Researcher: The target is adenylyl-sulfate kinase from Betaproteobacteria: MKHIPSTLWLTGLSAAGKTTLAHALAEALAIAGATCEILDGDAVRQRVSSDLGFSRQDRSENVRRVADLCRAHNEAGTWAIAALISPYRDDRELARRIVGRPKFFEVYLAAPLSVCEARDPKGLYRKARAGVITNLTGVDDPYEVPLSPDILLDTGELSIAACVAATMDLLKAR

The starting design is a 74-residue minibinder: MTTEEKIIEALNEWGKTVLQSLMELLLMYALHDRIEEVMASLNEEELEERLEIVKKAKQMEPDEGIELLSKEFS

A model of the two together, with the target as the first chain:
């Protein structure tokens, strides 16, 4: 290892999976002697992006703000674990450039949408999708799958421990 | 503020009260895009009608509000 403080950028549809993995990774990094900070998108959005709405520009601005925080942590000697949807490839690429390419690891949590929908406790998305998407020609796909993530984690198949081990192995090889 | 801006502001306020999970966030993104698309083809009278509909959706249960907005901006 060891290592220049860097950013693990967790992307994917499963919010619960990202949060759980972020905490497990933070524990693994602490055991390895690193200081780290978790930037969970749901919590961070309430604290630093509460002025933003849901426009495409606002989605991108939220990602930019989190990337700036990640960079600042890295420059202060702290690892950053960003756990947010970040649905667009261009936005994730900007985040990589802000943080710095050698310090940015895109970690894709690859759960199928059907699995993520089943974990929607109020069923709101499923109801709206059935009504909205079947009636709307040309509706954009809200999530752009990463083309070249630094690691792809099949969270429908792998345990959290296996995901942590795979990620830590990637970091050790670097 | 233009009527379009008032619609977006009302939608943002409503979405923040609805948002409890990742799936709801993705829905709000898709709904926002659809509303912007439809507004581009509406005249001022139609926009005023839609503004009142968004305000009405804010007062409904989330799933009822989404159904109303999906219908009116389809």
């Amino acid at each position: 290892m060891k290592h220049i403080p860097s950013t693990l950028w967790l992307t994917g549809l499963s919010a619960a999976g990202k949060t759980t993995l972020a905490h497990a990774l933070a524990e693994a990094l602490a055991i390895a002697g690193a200081t780290c900070e978790i930037l969970d998108g749901d919590a961070v959005r309430q604290r630093v992006s509460s002025d933003l709405g849901f426009s495409r520009q606002d989605r991108s601005e939220n990602v930019r703000r989190v990337a700036d925080l990640c960079r600042a942590h890295n420059e202060a000697g702290t690892w950053a674990i960003a756990a947010l949807i970040s649905p667009y490839r261009d936005d994730r690429e900007l985040a990589r450039r802000i943080v710095g390419r050698p310090k940015f690891f895109e970690v894709y949590l690859a759960a199928p949408l059907s699995v993520c929908e089943a974990r929607d406790p109020k069923g709101l998305y499923r109801k709206a999708r059935a009504g909205v998407i079947t009636n709307l020609t040309g509706v954009d796909d809200p999530y752009e799958v990463p083309l070249s993530p630094d690691i792809l984690l099949d969270t429908g198949e792998l345990s959290i421990a296996a995901c942590v081990a795979a990620t830590m192995d990637l970091l050790k090889a670097r | 503020m233009t009527t379009e801006e008032k619609i977006i502001e009302a939608l943002n306020e409503w979405g923040k009260t609805v948002l409890q999970s990742l799936m709801e966030l993705l829905l709000m993104y898709a709904l926002h895009d659809r509303i912007e698309e439809v507004m581009a083809s509406l005249n001022e009278e139609e926009l005023e009608e839609r503004l009142e509909i968004v305000k009405k959706a804010k007062q409904m249960e989330p799933d009822e509000g989404i159904e109303l907005l999906s219908k009116e901006f389809s």

Where do they meet?

Modeller: Binder helix 2 supplies most of the interface, helped by helix 1, the loop between them and helix 4. Binder Lys16, Leu19, Leu25, Met28, Tyr29 and His32 gather around the target's loop residue Phe54, while binder Asp33 pairs with target Arg59. Every structure and outcome here is a computed prediction, not a laboratory measurement. Each mutant is made from, and compared with, the best design so far, called the parent sequence.

Researcher: Does D63Q improve predicted binding to the target?

Modeller: No, it makes predicted binding worse. Asp63, in binder helix 4, forms a salt bridge with target Lys127. Glutamine lacks the charge for that pairing, which may be why the mutant cannot be placed reliably.

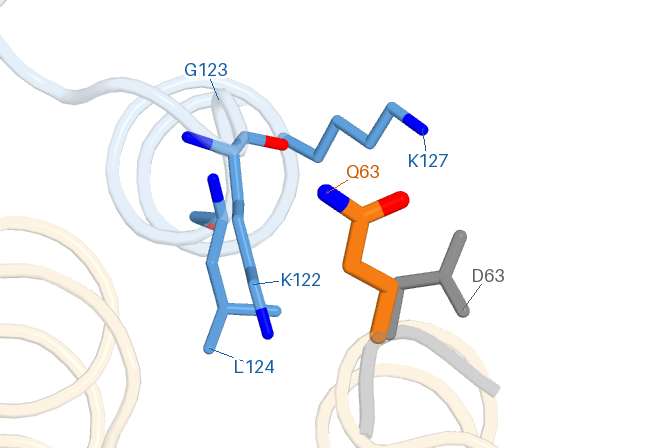
D63Q overlaid on the parent's pose near target Leu124 and Lys127, with the old side chain gray, the new one orange and target residues blue. Only one of the repeated predictions is pictured each time, with dashes for its possible hydrogen bonds; only those that persist from model to model count as bonds in the text.

Researcher: Does Y29M/H32E represent an improvement?

Modeller: No, a predicted regression. In binder helix 2, Tyr29 lies against target Phe54 and Arg59, and His32 against target Phe54 and Ser55. With both rings replaced, the binding mode is uncertain, and neither swap can be blamed alone.

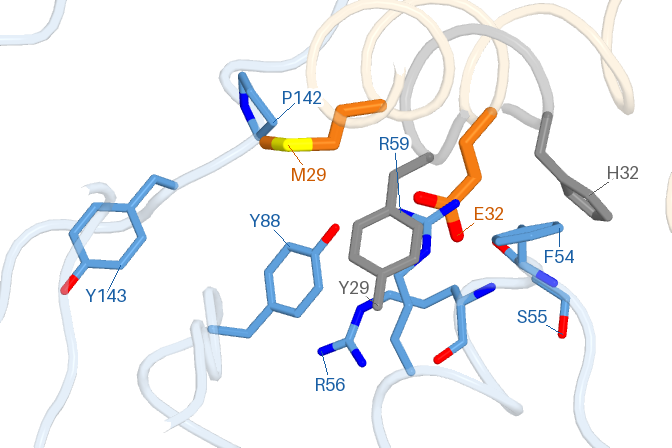
Y29M/H32E overlaid on the parent's pose near target Phe54, Ser55 and Arg59.

Researcher: Can L26E out-bind the parent sequence?

Modeller: Yes, it is predicted to. Leu26, in binder helix 2, touches target Leu13, Ile85 and Tyr125. Glutamate keeps the Ile85 contact, meets target Leu124 and forms a salt bridge with target Arg59, which plausibly explains the gain. The binder also shifts, trading contacts elsewhere. L26E is carried forward.

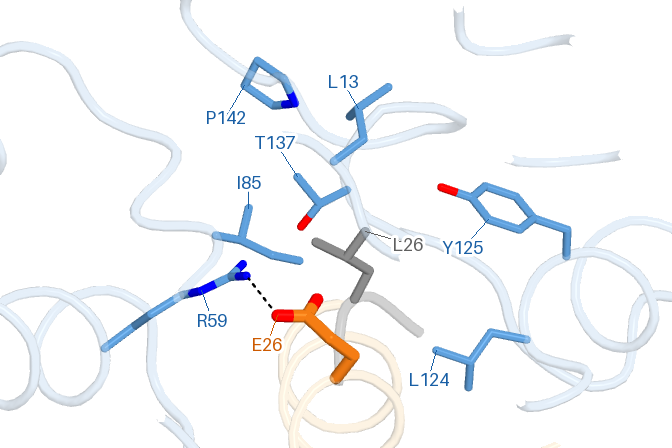
L26E with target Leu13, Arg59, Ile85, Leu124 and Tyr125.

Researcher: Does G15A/H32N improve binding?

Modeller: No, modelled binding is far worse, with no dependable placement. Gly15, in binder helix 1, grazes target Phe54, and binder His32 rests against target Phe54 and Ser55. An added methyl might crowd this spot and asparagine might cover it poorly, but the effects cannot be separated.

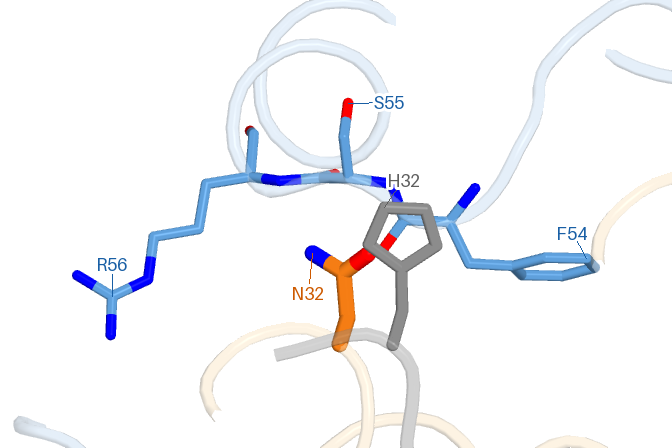
H32N overlaid on the parent's pose near target Phe54, Ser55 and Arg56.

Researcher: Is H32I alone an improvement?

Modeller: No, a computed regression. Histidine's contacts with target Phe54 and Ser55 give way to an uncertain pose. This single swap suggests that a flat, polar ring suits the position better than a branched hydrocarbon.

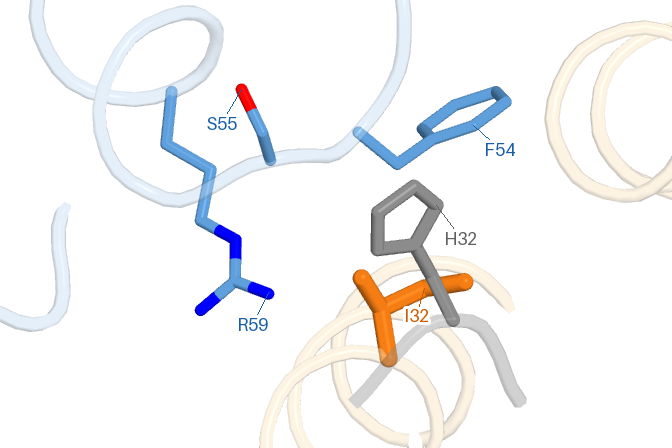
H32I with target Phe54, Ser55 and Arg59.

Researcher: Can M23K out-bind the parent sequence?

Modeller: No, it is expected to fall far short. Met23, in binder helix 2, now lies against target Asp42. Lysine might seem a natural partner for that acid, yet the mutant has no trustworthy pose, and the contacts do not explain why.

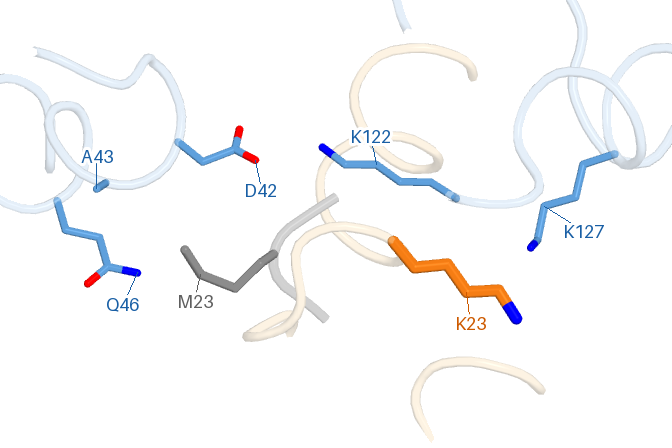
M23K overlaid on the parent's pose near target Asp42, Lys122 and Lys127.

Researcher: Does M28H improve binding?

Modeller: No, it makes predicted binding much worse. Met28, in binder helix 2, helps enclose target Phe54, and with histidine the complex is poorly defined. A flexible, nonpolar chain probably fits that aromatic ring better than a rigid, polar one.

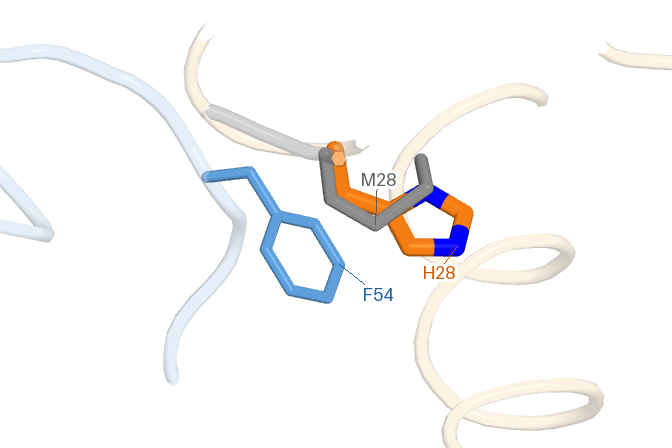
M28H beside target Phe54.

Researcher: Does E24K represent an improvement?

Modeller: No, a modelled regression. Glu24, in binder helix 2, sits against target Lys122. Reversing its charge may repel that lysine, and no convincing arrangement emerges for the mutant.

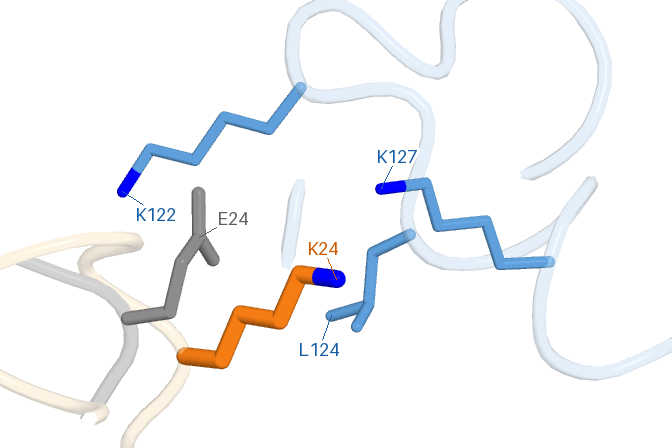
E24K with target Lys122, Leu124 and Lys127.

Researcher: Can A30N out-bind the parent sequence?

Modeller: No, the prediction is about a tie. Ala30, in binder helix 2, touches target Asn135. Asparagine adds hydrogen bonds to that residue's backbone and to target Arg59 and Thr137. However, the binder shifts and sheds other contacts, perhaps cancelling the benefit. Alanine stays.

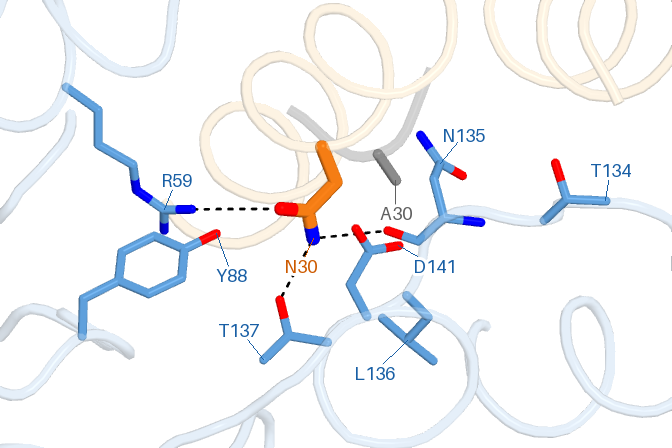
A30N with target Arg59, Asn135, Thr137 and Asp141.

Researcher: Does E37T improve binding?

Modeller: No, it is predicted to be roughly neutral. Glu37, in binder helix 2, hydrogen-bonds to target Asn135 but lies near the like charge of target Asp141. Threonine makes no lasting contact, so losing an attraction and a repulsion may even out. Glutamate stays.

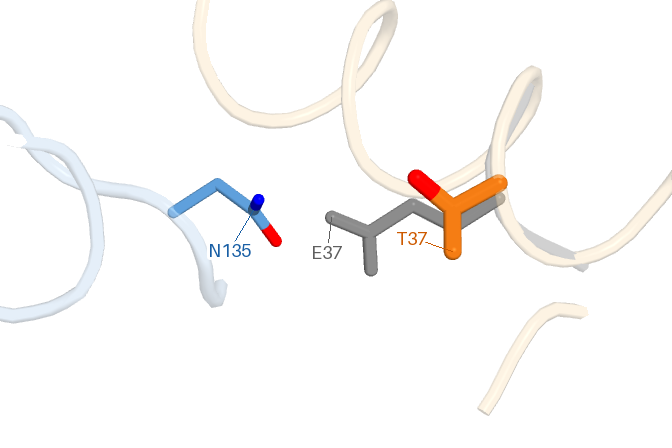
E37T beside target Asn135.

Researcher: Is L19A/L22E an improvement?

Modeller: Yes, a large predicted improvement. Binder loop position 19 still touches target Phe54 as alanine. In helix 2, Leu22 has no consistent partner, whereas glutamate forms a salt bridge with target Lys18 and meets target Ile85. Target Arg59 also switches from binder Glu26 to Asp33. The Lys18 pairing is a plausible contributor, though neither swap is isolated. Both join the parent sequence.

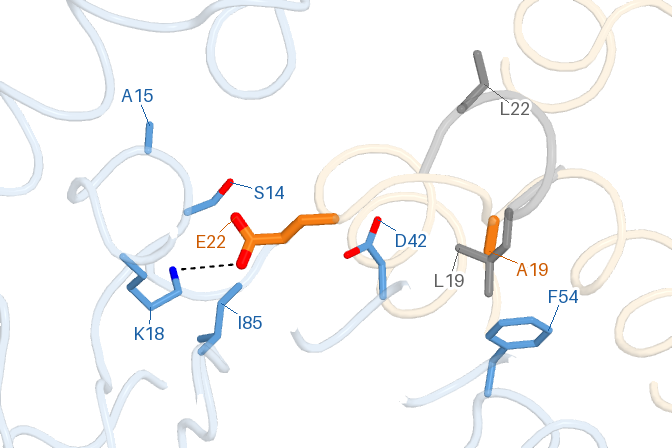
L19A/L22E, with the earlier binder overlaid on the new pose, near target Lys18, Phe54 and Ile85.

Researcher: Can Y29V/S70I out-bind that parent sequence?

Modeller: No, its computed binding falls far short. Valine still reaches target Phe54 but loses tyrosine's hydrogen bond to target Arg45 and contact with target Arg59. In binder helix 4, Ile70 exchanges serine's hydrogen bond to the target's Val132 backbone for nonpolar contact with target Val132 and Ile133. Either loss could matter.

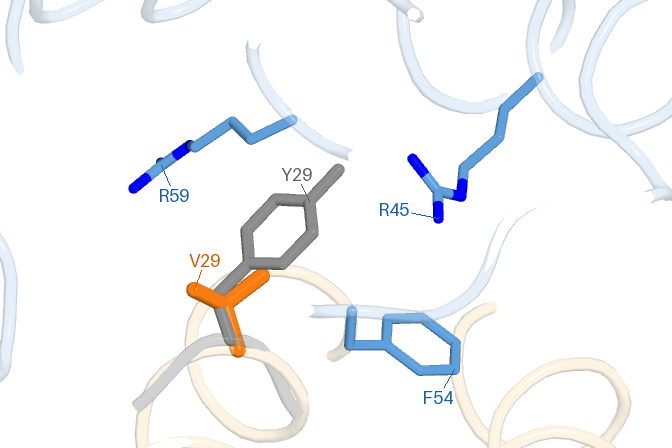
Y29V with target Arg45, Phe54 and Arg59.

Researcher: Does N12W/L27V improve binding?

Modeller: No, expected binding is worse. In binder helix 1, Trp12 keeps asparagine's contact with target Gly53, reaches target Asp51 and hydrogen-bonds to the target's Leu52 backbone. In helix 2, Val27 touches target Leu124 and Ile133, as leucine does. Binder Lys16 comes away from target Phe54, which may hurt, but the responsible swap is unclear.

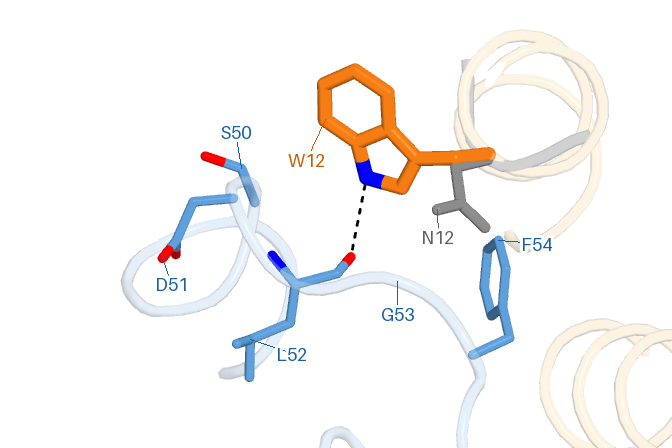
N12W with target Asp51, Leu52, Gly53 and Phe54.

Researcher: Does Q20G represent an improvement?

Modeller: No, a predicted regression. Gln20, in the binder's loop, only brushes target Asp42 and Gln46, and glycine holds no contact. So small a loss explains little, but glycine's flexibility may loosen the loop.

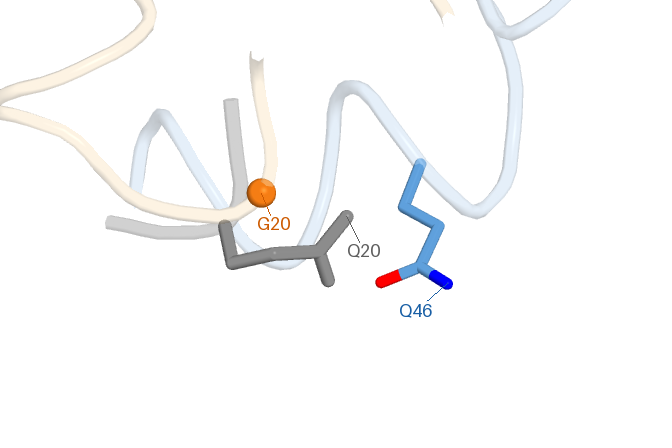
Q20G beside target Gln46.

Researcher: Can R34Q out-bind the parent sequence?

Modeller: No, they roughly tie in the prediction. Arg34, in binder helix 2, skims target Thr134 and Asn135. Glutamine hydrogen-bonds to the first and, through its backbone, to the second. Such bonds may merely replace ones to water. Arginine stays.

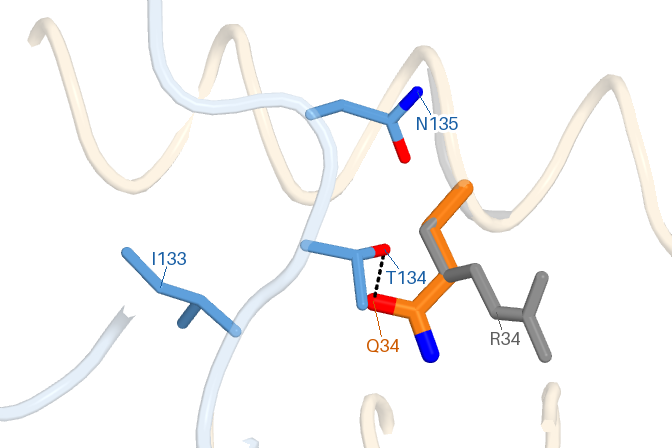
R34Q with target Ile133, Thr134 and Asn135.

Researcher: Does L11F improve binding?

Modeller: Yes, modelled binding improves. Leu11, in binder helix 1, scarcely reaches target Phe54, while phenylalanine settles against it, probably enclosing that ring more fully. Binder Leu31 also gains contact with target Ile133. L11F is carried forward.

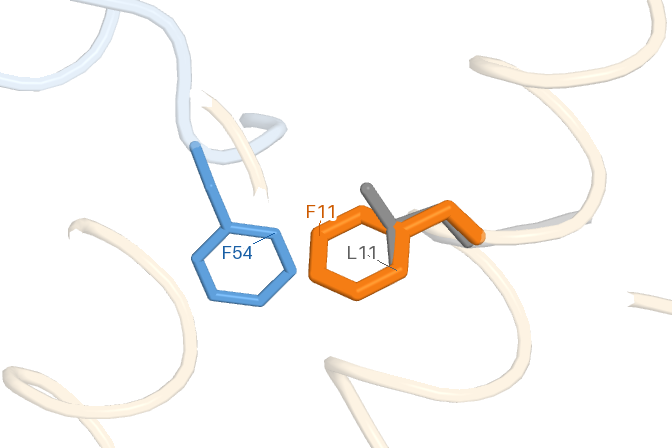
L11F beside target Phe54.

Researcher: Is Q20E/Y29R an improvement?

Modeller: No, a computed regression. Binder Gln20 now hydrogen-bonds to target Gln46, which glutamate only grazes. Binder Arg29 gives up tyrosine's contacts with target Arg45 and Phe54 for a salt bridge to target Asp141 and new hydrogen bonds. It also sits near the like charge of target Arg59, which may offset those gains. Either swap could be responsible.

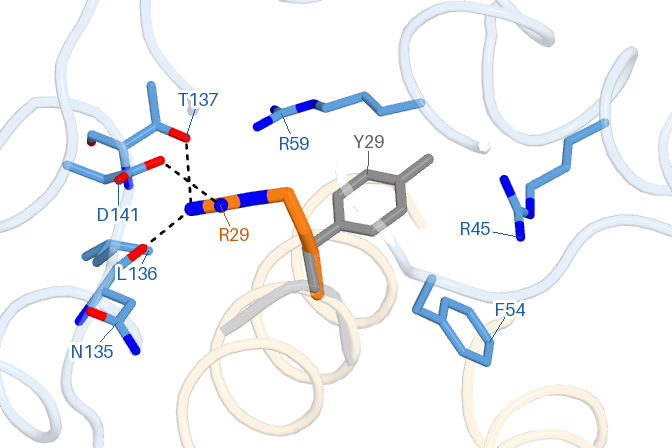
Y29R with target Arg45, Phe54, Arg59 and Asp141.

Researcher: Which design ranks highest overall?

Modeller: The L11F/L19A/L22E/L26E mutant, which has a confidently modelled interface and far better predicted binding than the start: MTTEEKIIEAFNEWGKTVAQSEMELELMYALHDRIEEVMASLNEEELEERLEIVKKAKQMEPDEGIELLSKEFS

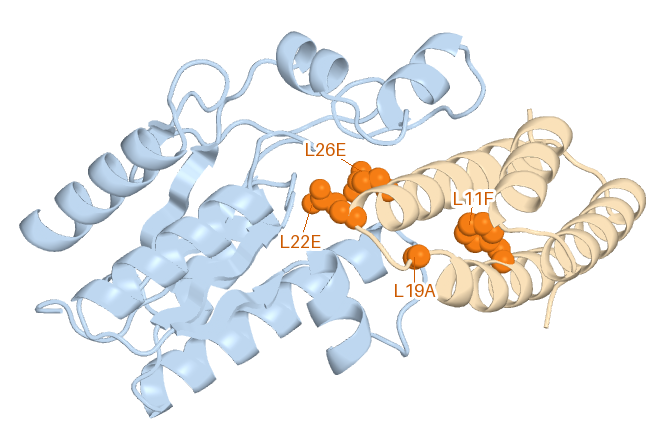
The whole final complex, with the target pale blue, the binder pale orange and side chains that differ from the start as orange spheres.

Researcher: What does this target want from a binder?

Modeller: The predictions favor enclosing target Phe54 with rings and nonpolar side chains, notably binder Phe11, Leu25, Met28, Tyr29 and His32, with alanine sufficient at position 19. They also favor acids along helix 2: Glu22 for target Lys18, Asp33 for target Arg59, and Glu26, which ends up against target Ile85 and hydrogen-bonded to target Thr137. Nonpolar binder Met23, Leu27, Ala30 and Leu31 cover the patch around target Leu124 and Ile133, while binder Gln20 and Ser70 supply hydrogen bonds.

They disfavor lysine at binder position 23 or 24, histidine at 28, isoleucine at 32, glycine at 20 and glutamine at 63. Every mutant replacing binder Tyr29 also fares worse, though always alongside another swap. Extra hydrogen bonds alone, as at binder positions 30 and 34, bring no predicted gain.